The target is a YlbF family regulator: MNVYDQAHALARSLRQHPDVVAMRLARQKVNADPQAKSMLDNFLEKSMQLQLQELGGNPPSEEEKEQLAKLSEIVFLHSDIRNLQELSMRVERLLQDIYGIIARAVQTEEE

The starting antibody Fv, with each chain numbered sequentially: VH: QVQLLESGAVLARPGTSVKISCKASGFTDTTYILHWVKQRPGQGLEWIGGNITGSDYTMYDPKFQGRVTITADTSTSTVFMELSSLRSEDTAVYYCARSYGVTFDYWGQGTLVTVSS VL: DIQMTQSPSSLSASVGDRVTITCKASQDIDDDLSWYQQKPEKAPKSLIYYADELADGVPSRFSGSGSGTDYTLTISSLQPEDFATYYCLQDENFKYTFGGGTKVEIK

In silico complex, binder last:
Amino acid sequence: MNVYDQAHALARSLRQHPDVVAMRLARQKVNADPQAKSMLDNFLEKSMQLQLQELGGNPPSEEEKEQLAKLSEIVFLHSDIRNLQELSMRVERLLQDIYGIIARAVQTEEE
Amino acid sequence: QVQLLESGAVLARPGTSVKISCKASGFTDTTYILHWVKQRPGQGLEWIGGNITGSDYTMYDPKFQGRVTITADTSTSTVFMELSSLRSEDTAVYYCARSYGVTFDYWGQGTLVTVSS
Amino acid sequence: DIQMTQSPSSLSASVGDRVTITCKASQDIDDDLSWYQQKPEKAPKSLIYYADELADGVPSRFSGSGSGTDYTLTISSLQPEDFATYYCLQDENFKYTFGGGTKVEIK
């Protein structure tokens, strides 16, 4: 069984995973409300901007971080957005666990 | 002294536009929701829309979508509402109100807009 | 759109009376309901947040209750300064709807 066949089998299992299915349904619900979608997109764009600043060697100021935190508090008053965020975090954890399994396969035995 | 201070009363003709303002002062927090609320003479309250300050994100009630534009100037802590294609039913007091943690924790004094032919 | 039905539209009462005002939402609003008092030619004033949390400086004779679709504002012993119009507001998911208001008048 070659590596690519197993990767496709993993992808099929992920697609049917309860948390992934729930996250997709939660995303559809947010996308069905144009204001909710636009509000979430605005937050995600600002969040990405600050992440790119940090990677580029220009970490955000404390004021910038506080502003993003307050924006998050406001945006996540929306129950559908909050639900999507919670499910997205669970899926991210799942993917991190899977990546850890895969990464150990290419690590040296000294660890 | 924390307060929301609105611009003065306006007399306008049908078919024109009006732009009113709400200046926030004394608030330590710079990110909150600033709302506009309409009240016709002798009538109830009606939400128009709001702006999340700092993010420049704006939301509207569908009934006002297309005729109302809410903008903000963060350097002056001022939010504006522009209402276009004025009609007689736009004669009302327009309140600004803030939400921070709770909904409408502070209110402006109201701006009377009168639309007359 | 969420509809809010506030009742009664007006009532007459005497100082010392117990007054109840109700708001019914067209769907579950998960306690995202607030109450406001407005006197003639004045801006509204906050009374209750989150269905039952008293705003700062509001007398304890005011209370809120309810859940789901049915919410109530109670004034346990009406005072002269309580003659005003009262509004509920639902704000679930940034969709803001006021009730029609209840005018409380002197009997």

All structures and binding effects described here are computed, and none has been measured.

## Mutant 1: changes in both chains

The complex between the target and the heavy Asp29Ser + heavy Tyr57Phe + light Glu92Leu + light Phe94Leu mutant is predicted to be tighter than the starting complex. In CDR-H2, heavy Phe57 gives up the tyrosine's hydrogen bond to the backbone of target Gln35, but its ring still rests on target Ser38, Met39 and Asn42. In CDR-L3, light Leu94 stays against target Met39 and Leu77, releases Ile74 and His78, and hydrogen-bonds through its backbone to Gln35.

Heavy residue 29 only grazes target Lys70 in either form, and light residue 92 loses a marginal contact with target Ser79. The contacts do not show which mutation helps. All four are carried forward as the working design.

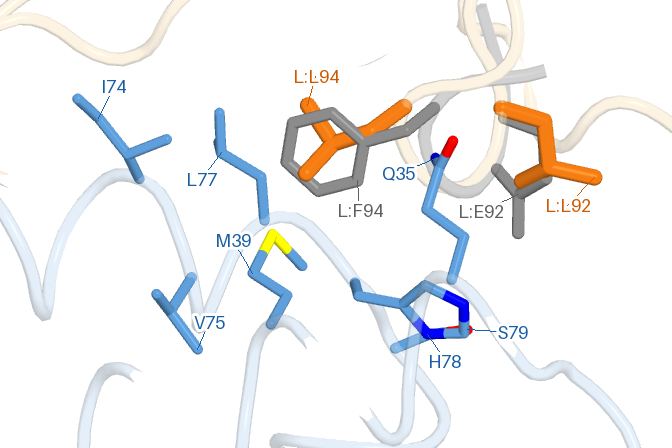
Light Phe94Leu and Glu92Leu near target Gln35, Met39, Leu77 and Ser79, with old side chains gray, new ones orange and target residues blue. Throughout, dashed lines are the polar contacts of just the one model drawn; some don't hold up in repeat predictions, and the text doesn't count them.

## Mutant 2: heavy position 100

Here heavy Tyr100Gly lowers predicted binding. The CDR-H3 tyrosine lies against target Lys70 and hydrogen-bonds to it, whereas glycine makes no lasting contact. Tyrosine suits a lysine, offering a ring for the hydrocarbon stem and a hydroxyl for the charged tip. A new contact between heavy Phe57 and target Gln35 apparently cannot compensate, and the tyrosine stays.

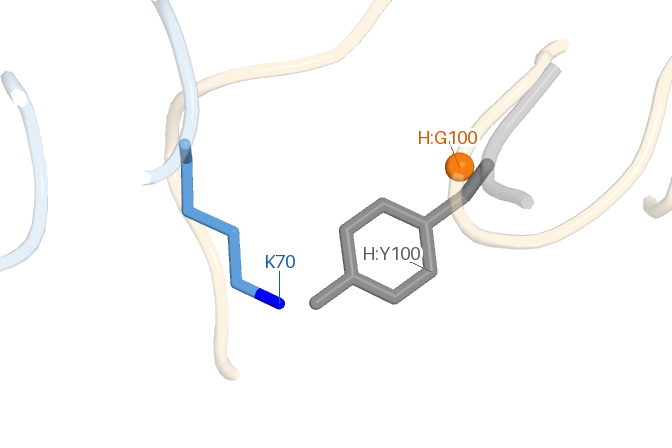
Heavy Tyr100Gly beside target Lys70.

## Mutant 3: light position 32

Computed affinity after light Asp32Ser stands about level with that of the working design. Neither side chain at this CDR-L1 position engages the target consistently, which probably explains why removing the charge matters little. Heavy Thr31 picks up a contact with target Leu71 without evident benefit. The mutation is not kept.

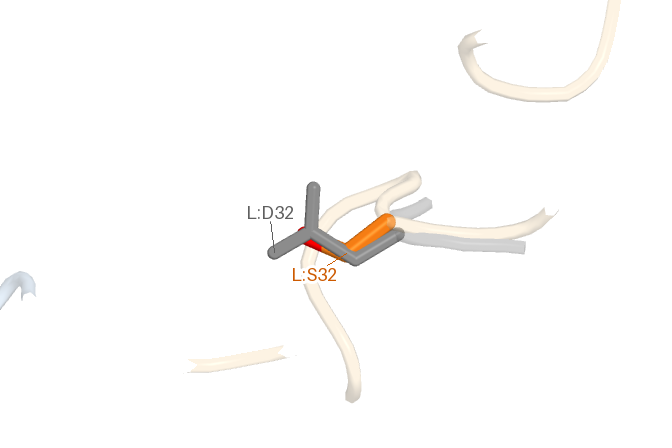
Light Asp32Ser, with no target residue near enough to be drawn.

## Mutant 4: heavy position 31

Carrying heavy Thr31Met, the binder forms an interaction with the target that is predicted to be weaker than that of the working design. The CDR-H1 threonine touches target Lys70, and methionine reaches Leu71 as well. Elsewhere, however, light Leu94 loses its backbone hydrogen bond to target Gln35. That loss, or the cost of ordering a long, flexible side chain, may outweigh the added packing. Threonine remains.

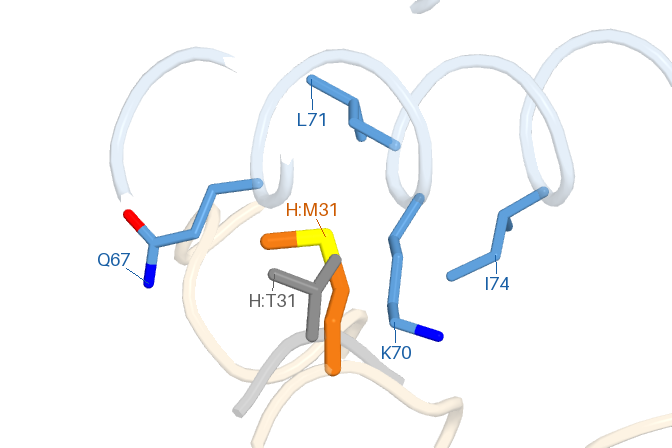
Heavy Thr31Met with target Gln67, Lys70, Leu71 and Ile74.

## Mutant 5: heavy position 31 again

The heavy Thr31Val mutant is modelled as binding the target more tightly than the working design does. Valine has nearly the shape of threonine, with a methyl in place of the hydroxyl, and it extends the contact from target Lys70 to Gln67 and Leu71. Since methionine fares worse, hydrophobicity alone is an unlikely explanation: this helical surface seems to prefer a nonpolar group that is also short and branched. Heavy Val31 enters the working design.

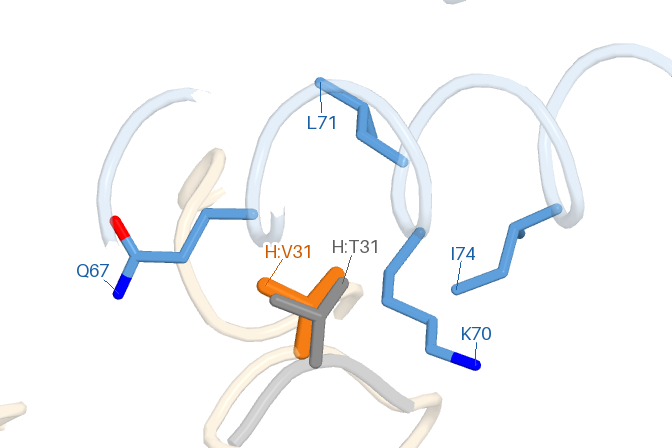
Heavy Thr31Val with target Gln67, Lys70, Leu71 and Ile74.

## Mutant 6: heavy position 57

Here heavy Phe57Asn reduces computed binding. In the working design the ring spans target Gln35, Ser38, Met39 and Asn42. Asparagine still meets Met39 and Asn42, and it hydrogen-bonds to both the side chain and backbone of Ser38. Target Gln35 meanwhile trades a hydrogen bond with the backbone of light Leu94 for one with that of heavy Tyr60. Polar groups must shed water before they pair, so the new bonds probably repay less than burial of the ring does. Phenylalanine is retained.

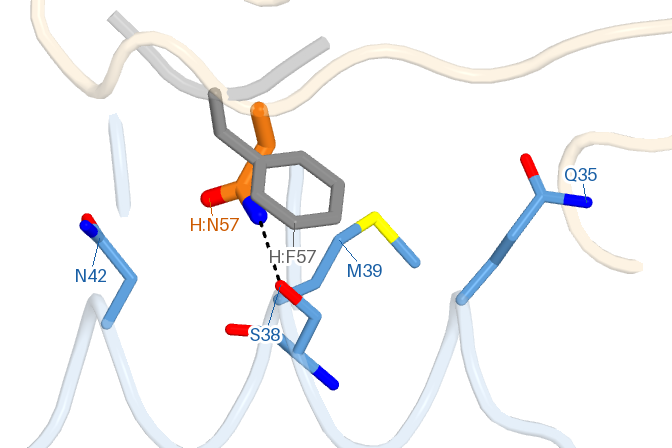
Heavy Phe57Asn against target Gln35, Ser38, Met39 and Asn42.

## Mutant 7: CDR-H1, CDR-H2 and CDR-L3

Predicted affinity after heavy Tyr32Lys + heavy Ile52Gln + heavy Gly54Ser + light Asn93Leu stands far below that of the working design. Beforehand, heavy Ile52 sits against target Met39 and Ile74, while light Asn93 touches target His78 and hydrogen-bonds to Ser79. Heavy Tyr32 and Gly54 merely brush target Ile74 and Lys46, respectively.

The mutant cannot be placed reliably on the target, so its contacts are unknown. An amide on a nonpolar patch and a leucine at a hydrogen-bonding site are both plausible liabilities, but neither is tested alone. The set is dropped.

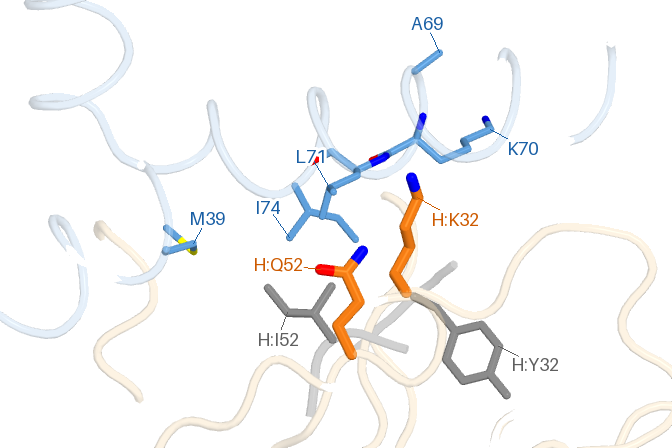
Heavy Ile52Gln and Tyr32Lys, laid onto the earlier design's pose, near target Met39, Lys70, Leu71 and Ile74.

## Mutant 8: heavy position 54

Carrying heavy Gly54Phe, the binder is expected to hold the target more strongly than the working design does. Where glycine scarcely reaches target Lys46, phenylalanine lies against Lys46, Gln67 and Leu71, and its backbone hydrogen-bonds to Lys46. Neighbouring heavy Ser55 also gains backbone and side-chain hydrogen bonds to target Asn42. The ring appears to fill unused space and may settle CDR-H2 against the target. Heavy Phe54 is carried forward.

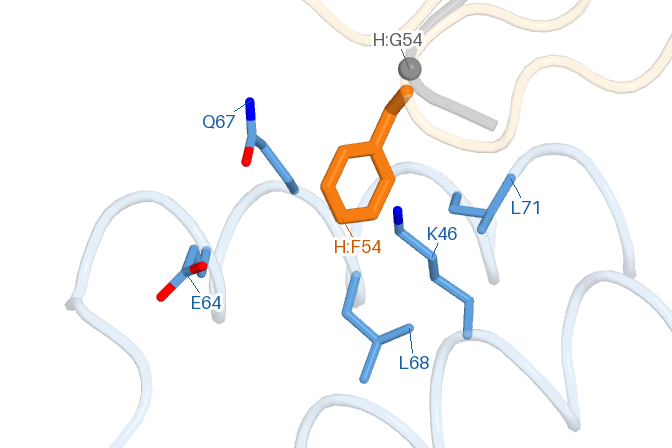
Heavy Gly54Phe among target Lys46, Glu64, Gln67, Leu68 and Leu71.

## Mutant 9: light position 94

The complex between the target and the light Leu94Met mutant is predicted to be about as tight as that of the working design. Methionine keeps target Met39, exchanges Leu77 for Ile74, and makes a backbone hydrogen bond to Gln35 that leucine lacks in the current model. This nonpolar patch seems to accept either side chain. Leucine stays.

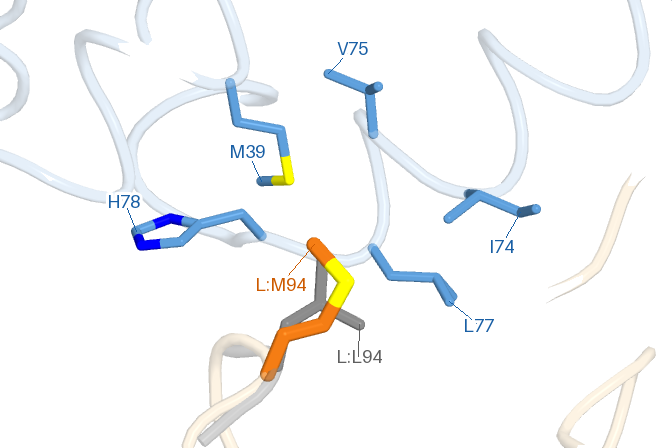
Light Leu94Met with target Met39, Ile74, Leu77 and His78.

## Mutant 10: methionine at heavy position 57

Here heavy Phe57Met sharply lowers predicted binding. Methionine holds on to target Ser38 and Met39 but loses Gln35 and Asn42, and the side-chain hydrogen bond from heavy Ser55 to target Asn42 disappears. A flexible nonpolar chain apparently cannot replace a flat ring that covers the helix and may support the nearby serine. The working design is unchanged.

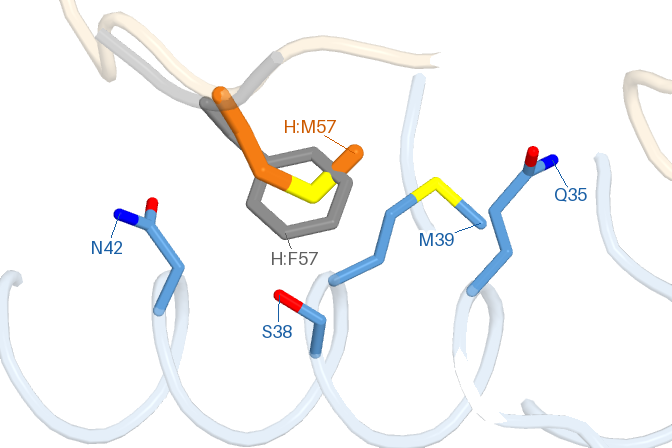
Heavy Phe57Met against target Gln35, Ser38, Met39 and Asn42.

## Mutant 11: CDR-H1 and CDR-H2

Modelled affinity after heavy Ile33Leu + heavy Ile52Ala + heavy Phe54Gly + heavy Phe57Tyr falls far below that of the working design. No dependable binding geometry emerges, so only the old contacts can guide interpretation. Both isoleucines touch target Ile74, and heavy Ile52 also meets target Met39. Alanine and glycine remove much of the nonpolar bulk of CDR-H2, including the ring on target Lys46, Gln67 and Leu71. Lost packing is a likely cause, though it cannot be assigned to one mutation. None is kept.

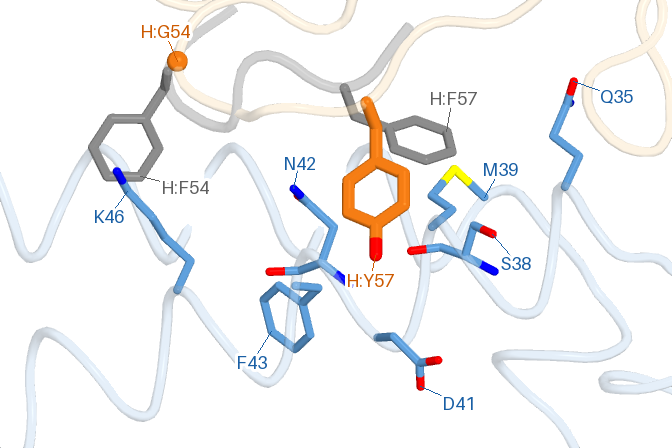
Heavy Phe57Tyr and Phe54Gly, laid onto the earlier design's pose, near target Gln35, Met39, Asn42 and Lys46.

## Mutant 12: CDR-H2 and CDR-L3

Carrying heavy Ile52Val + heavy Ser55Ala + heavy Phe57Glu + light Leu94Glu, the binder forms a far weaker predicted interaction than the working design does. It also moves to a different site. Heavy Glu57 forms a salt bridge with target Lys29 and light Glu94 forms one with target Arg24, while heavy Val52 lies on target Pro18, Val21 and Ala22.

Both glutamates replace residues that cover target Met39, and the cost of burying charge there may drive the move. Salt bridges in a new pose are not in themselves a sign of improvement. The mutant is set aside.

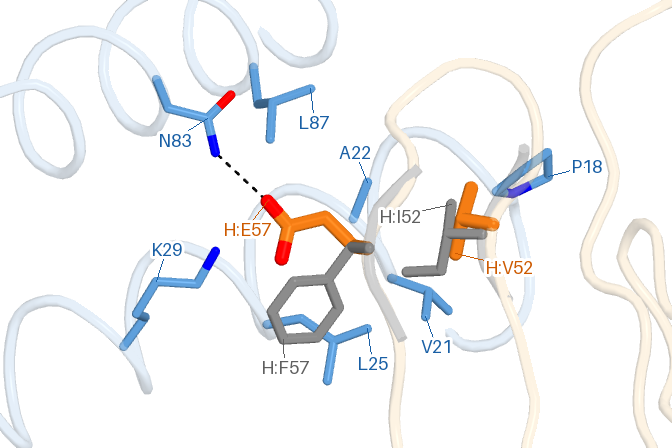
Heavy Phe57Glu and Ile52Val, with the old binder laid onto the new pose, near target Val21, Ala22, Leu25, Lys29 and Asn83.

## Mutant 13: CDR-H2 and CDR-H3

The complex between the target and the heavy Phe54Asp + heavy Ser55Val + heavy Met59Thr + heavy Tyr100Arg mutant is computed to be much looser than that of the working design. Its pose is too uncertain to read. The mutations remove the ring on target Leu71, the hydroxyl bonded to target Asn42, the methionine on target Gln35 and the tyrosine on target Lys70. Arginine could also repel that lysine, but the effects cannot be separated. All four are discarded.

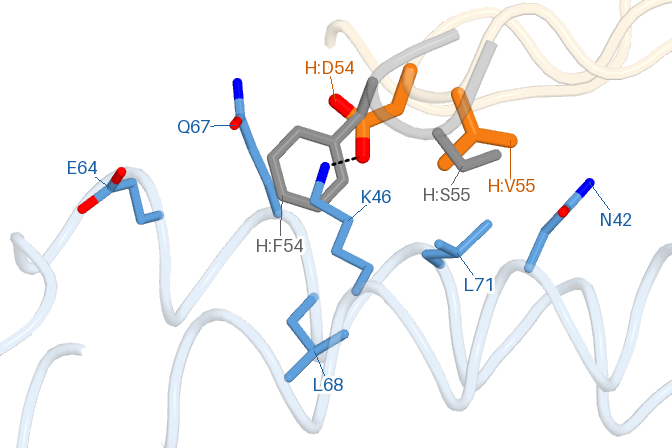
Heavy Phe54Asp and Ser55Val with target Asn42, Lys46, Gln67 and Leu71.

## Mutant 14: tyrosine at heavy position 54

Here heavy Phe54Tyr keeps predicted binding roughly steady. Tyrosine covers target Lys46, Gln67 and Leu71 as phenylalanine does, although the backbone hydrogen bond to Lys46 is absent. This suggests that ring packing matters more than that bond, and that the site has room for a hydroxyl. Phenylalanine remains.

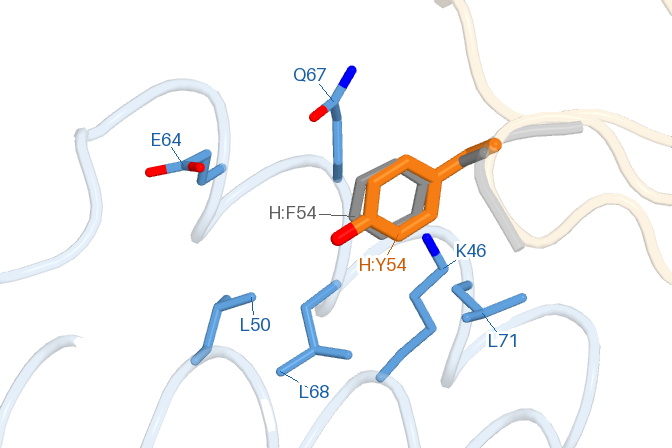
Heavy Phe54Tyr among target Lys46, Leu50, Gln67 and Leu71.

## Mutant 15: isoleucine at heavy position 57

Expected affinity after heavy Phe57Ile stands far below that of the working design. Isoleucine retains target Met39 and Asn42 but misses Gln35 and Ser38, and heavy Ser55 again loses its side-chain bond to target Asn42. Together with the asparagine and methionine mutants, this points to a need for the breadth of an aromatic ring. The mutation is not adopted.

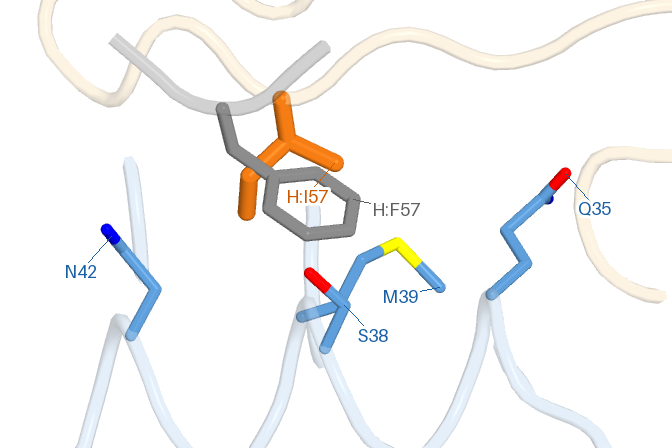
Heavy Phe57Ile against target Gln35, Ser38, Met39 and Asn42.

## Mutant 16: substitutions across three loops

Carrying heavy Thr30Ser + heavy Phe54Leu + heavy Phe57Tyr + light Asn93Ser, the binder is predicted to engage the target far more weakly than the working design does. The serines preserve the existing hydrogen bonds, heavy Ser30 to target Gln67 and light Ser93 to target Ser79. Heavy Leu54 keeps target Gln67 and Leu71 but loses Lys46. Heavy Tyr57 bonds to the backbone of target Gln35 but leaves Asn42, and heavy Met59 parts from target Gln35.

Thinner coverage of target Asn42 and Lys46 may contribute, though the contacts only partly explain so large a drop. The working design stands.

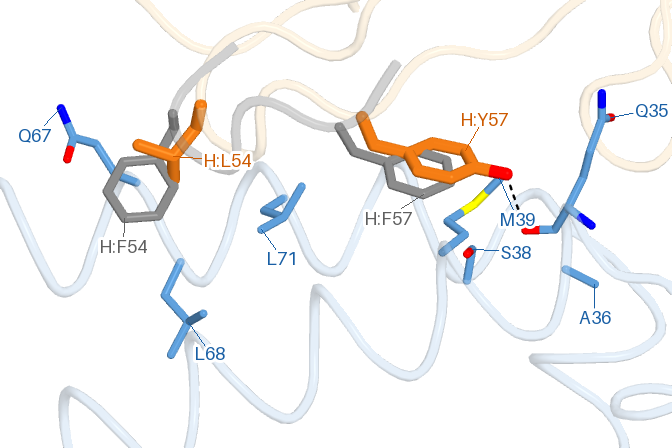
Heavy Phe57Tyr and Phe54Leu with target Gln35, Ser38, Met39, Gln67 and Leu71.

## Mutant 17: substitutions across four loops

The heavy Val31Ser + heavy Phe54Gln + heavy Tyr100Gly + light Leu94Phe mutant is modelled as binding much less tightly than the working design. Heavy Ser31 touches only target Lys70, heavy Gln54 skims target Lys46 and Gln67, and heavy Gly100 has no stable partner. Heavy Thr30 also loses its bond to target Gln67, and heavy Ile52 its contact with target Met39. Light Phe94 adds target Ile74 and His78 and a backbone bond to Gln35, but this apparently cannot offset the losses across the heavy chain. These mutations are left out.

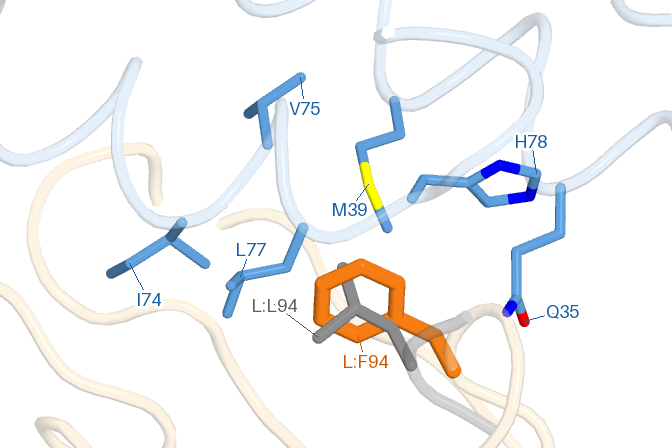
Light Leu94Phe with target Gln35, Met39, Ile74, Leu77 and His78.

## The resulting design

The best design overall is mutant 8: VH: QVQLLESGAVLARPGTSVKISCKASGFTSTVYILHWVKQRPGQGLEWIGGNITFSDFTMYDPKFQGRVTITADTSTSTVFMELSSLRSEDTAVYYCARSYGVTFDYWGQGTLVTVSS VL: DIQMTQSPSSLSASVGDRVTITCKASQDIDDDLSWYQQKPEKAPKSLIYYADELADGVPSRFSGSGSGTDYTLTISSLQPEDFATYYCLQDLNLKYTFGGGTKVEIK

It carries heavy Asp29Ser + Thr31Val + Gly54Phe + Tyr57Phe and light Glu92Leu + Phe94Leu. Its predicted binding is far better than that of the starting antibody, and the interface is modelled with moderate confidence.

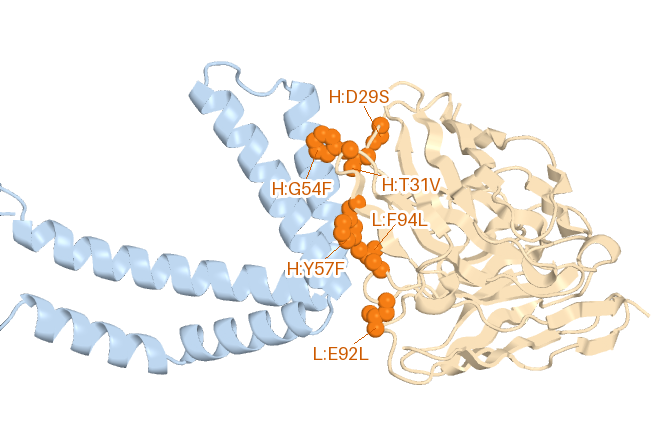
The whole final complex, with the target pale blue, the binder pale orange and the side chains that differ from the start as orange spheres.

## What the target favors

The predictions favor two aromatic residues in CDR-H2. Heavy position 57 does best with phenylalanine across target Gln35, Ser38, Met39 and Asn42, while heavy position 54 takes phenylalanine or tyrosine against target Lys46, Gln67 and Leu71. Heavy position 31 prefers compact, nonpolar valine, and heavy Tyr100 is worth keeping on target Lys70. Light position 94 accepts leucine or methionine beside target Met39.

Other contacts look worth preserving, although none is tested alone. Heavy Ile33 and Ile52 cover target Ile74. Heavy Thr30, heavy Ser55 and light Asn93 hydrogen-bond to target Gln67, Asn42 and Ser79, respectively, and light Lys95 forms a salt bridge with target Asp33.

The predictions disfavor polar or aliphatic replacements for the ring at heavy position 57, a long side chain at heavy position 31, and removal of the side chain at heavy position 100. The combined mutants also suggest avoiding charge beside target Met39 and any thinning of the nonpolar cover over target Leu71 and Ile74.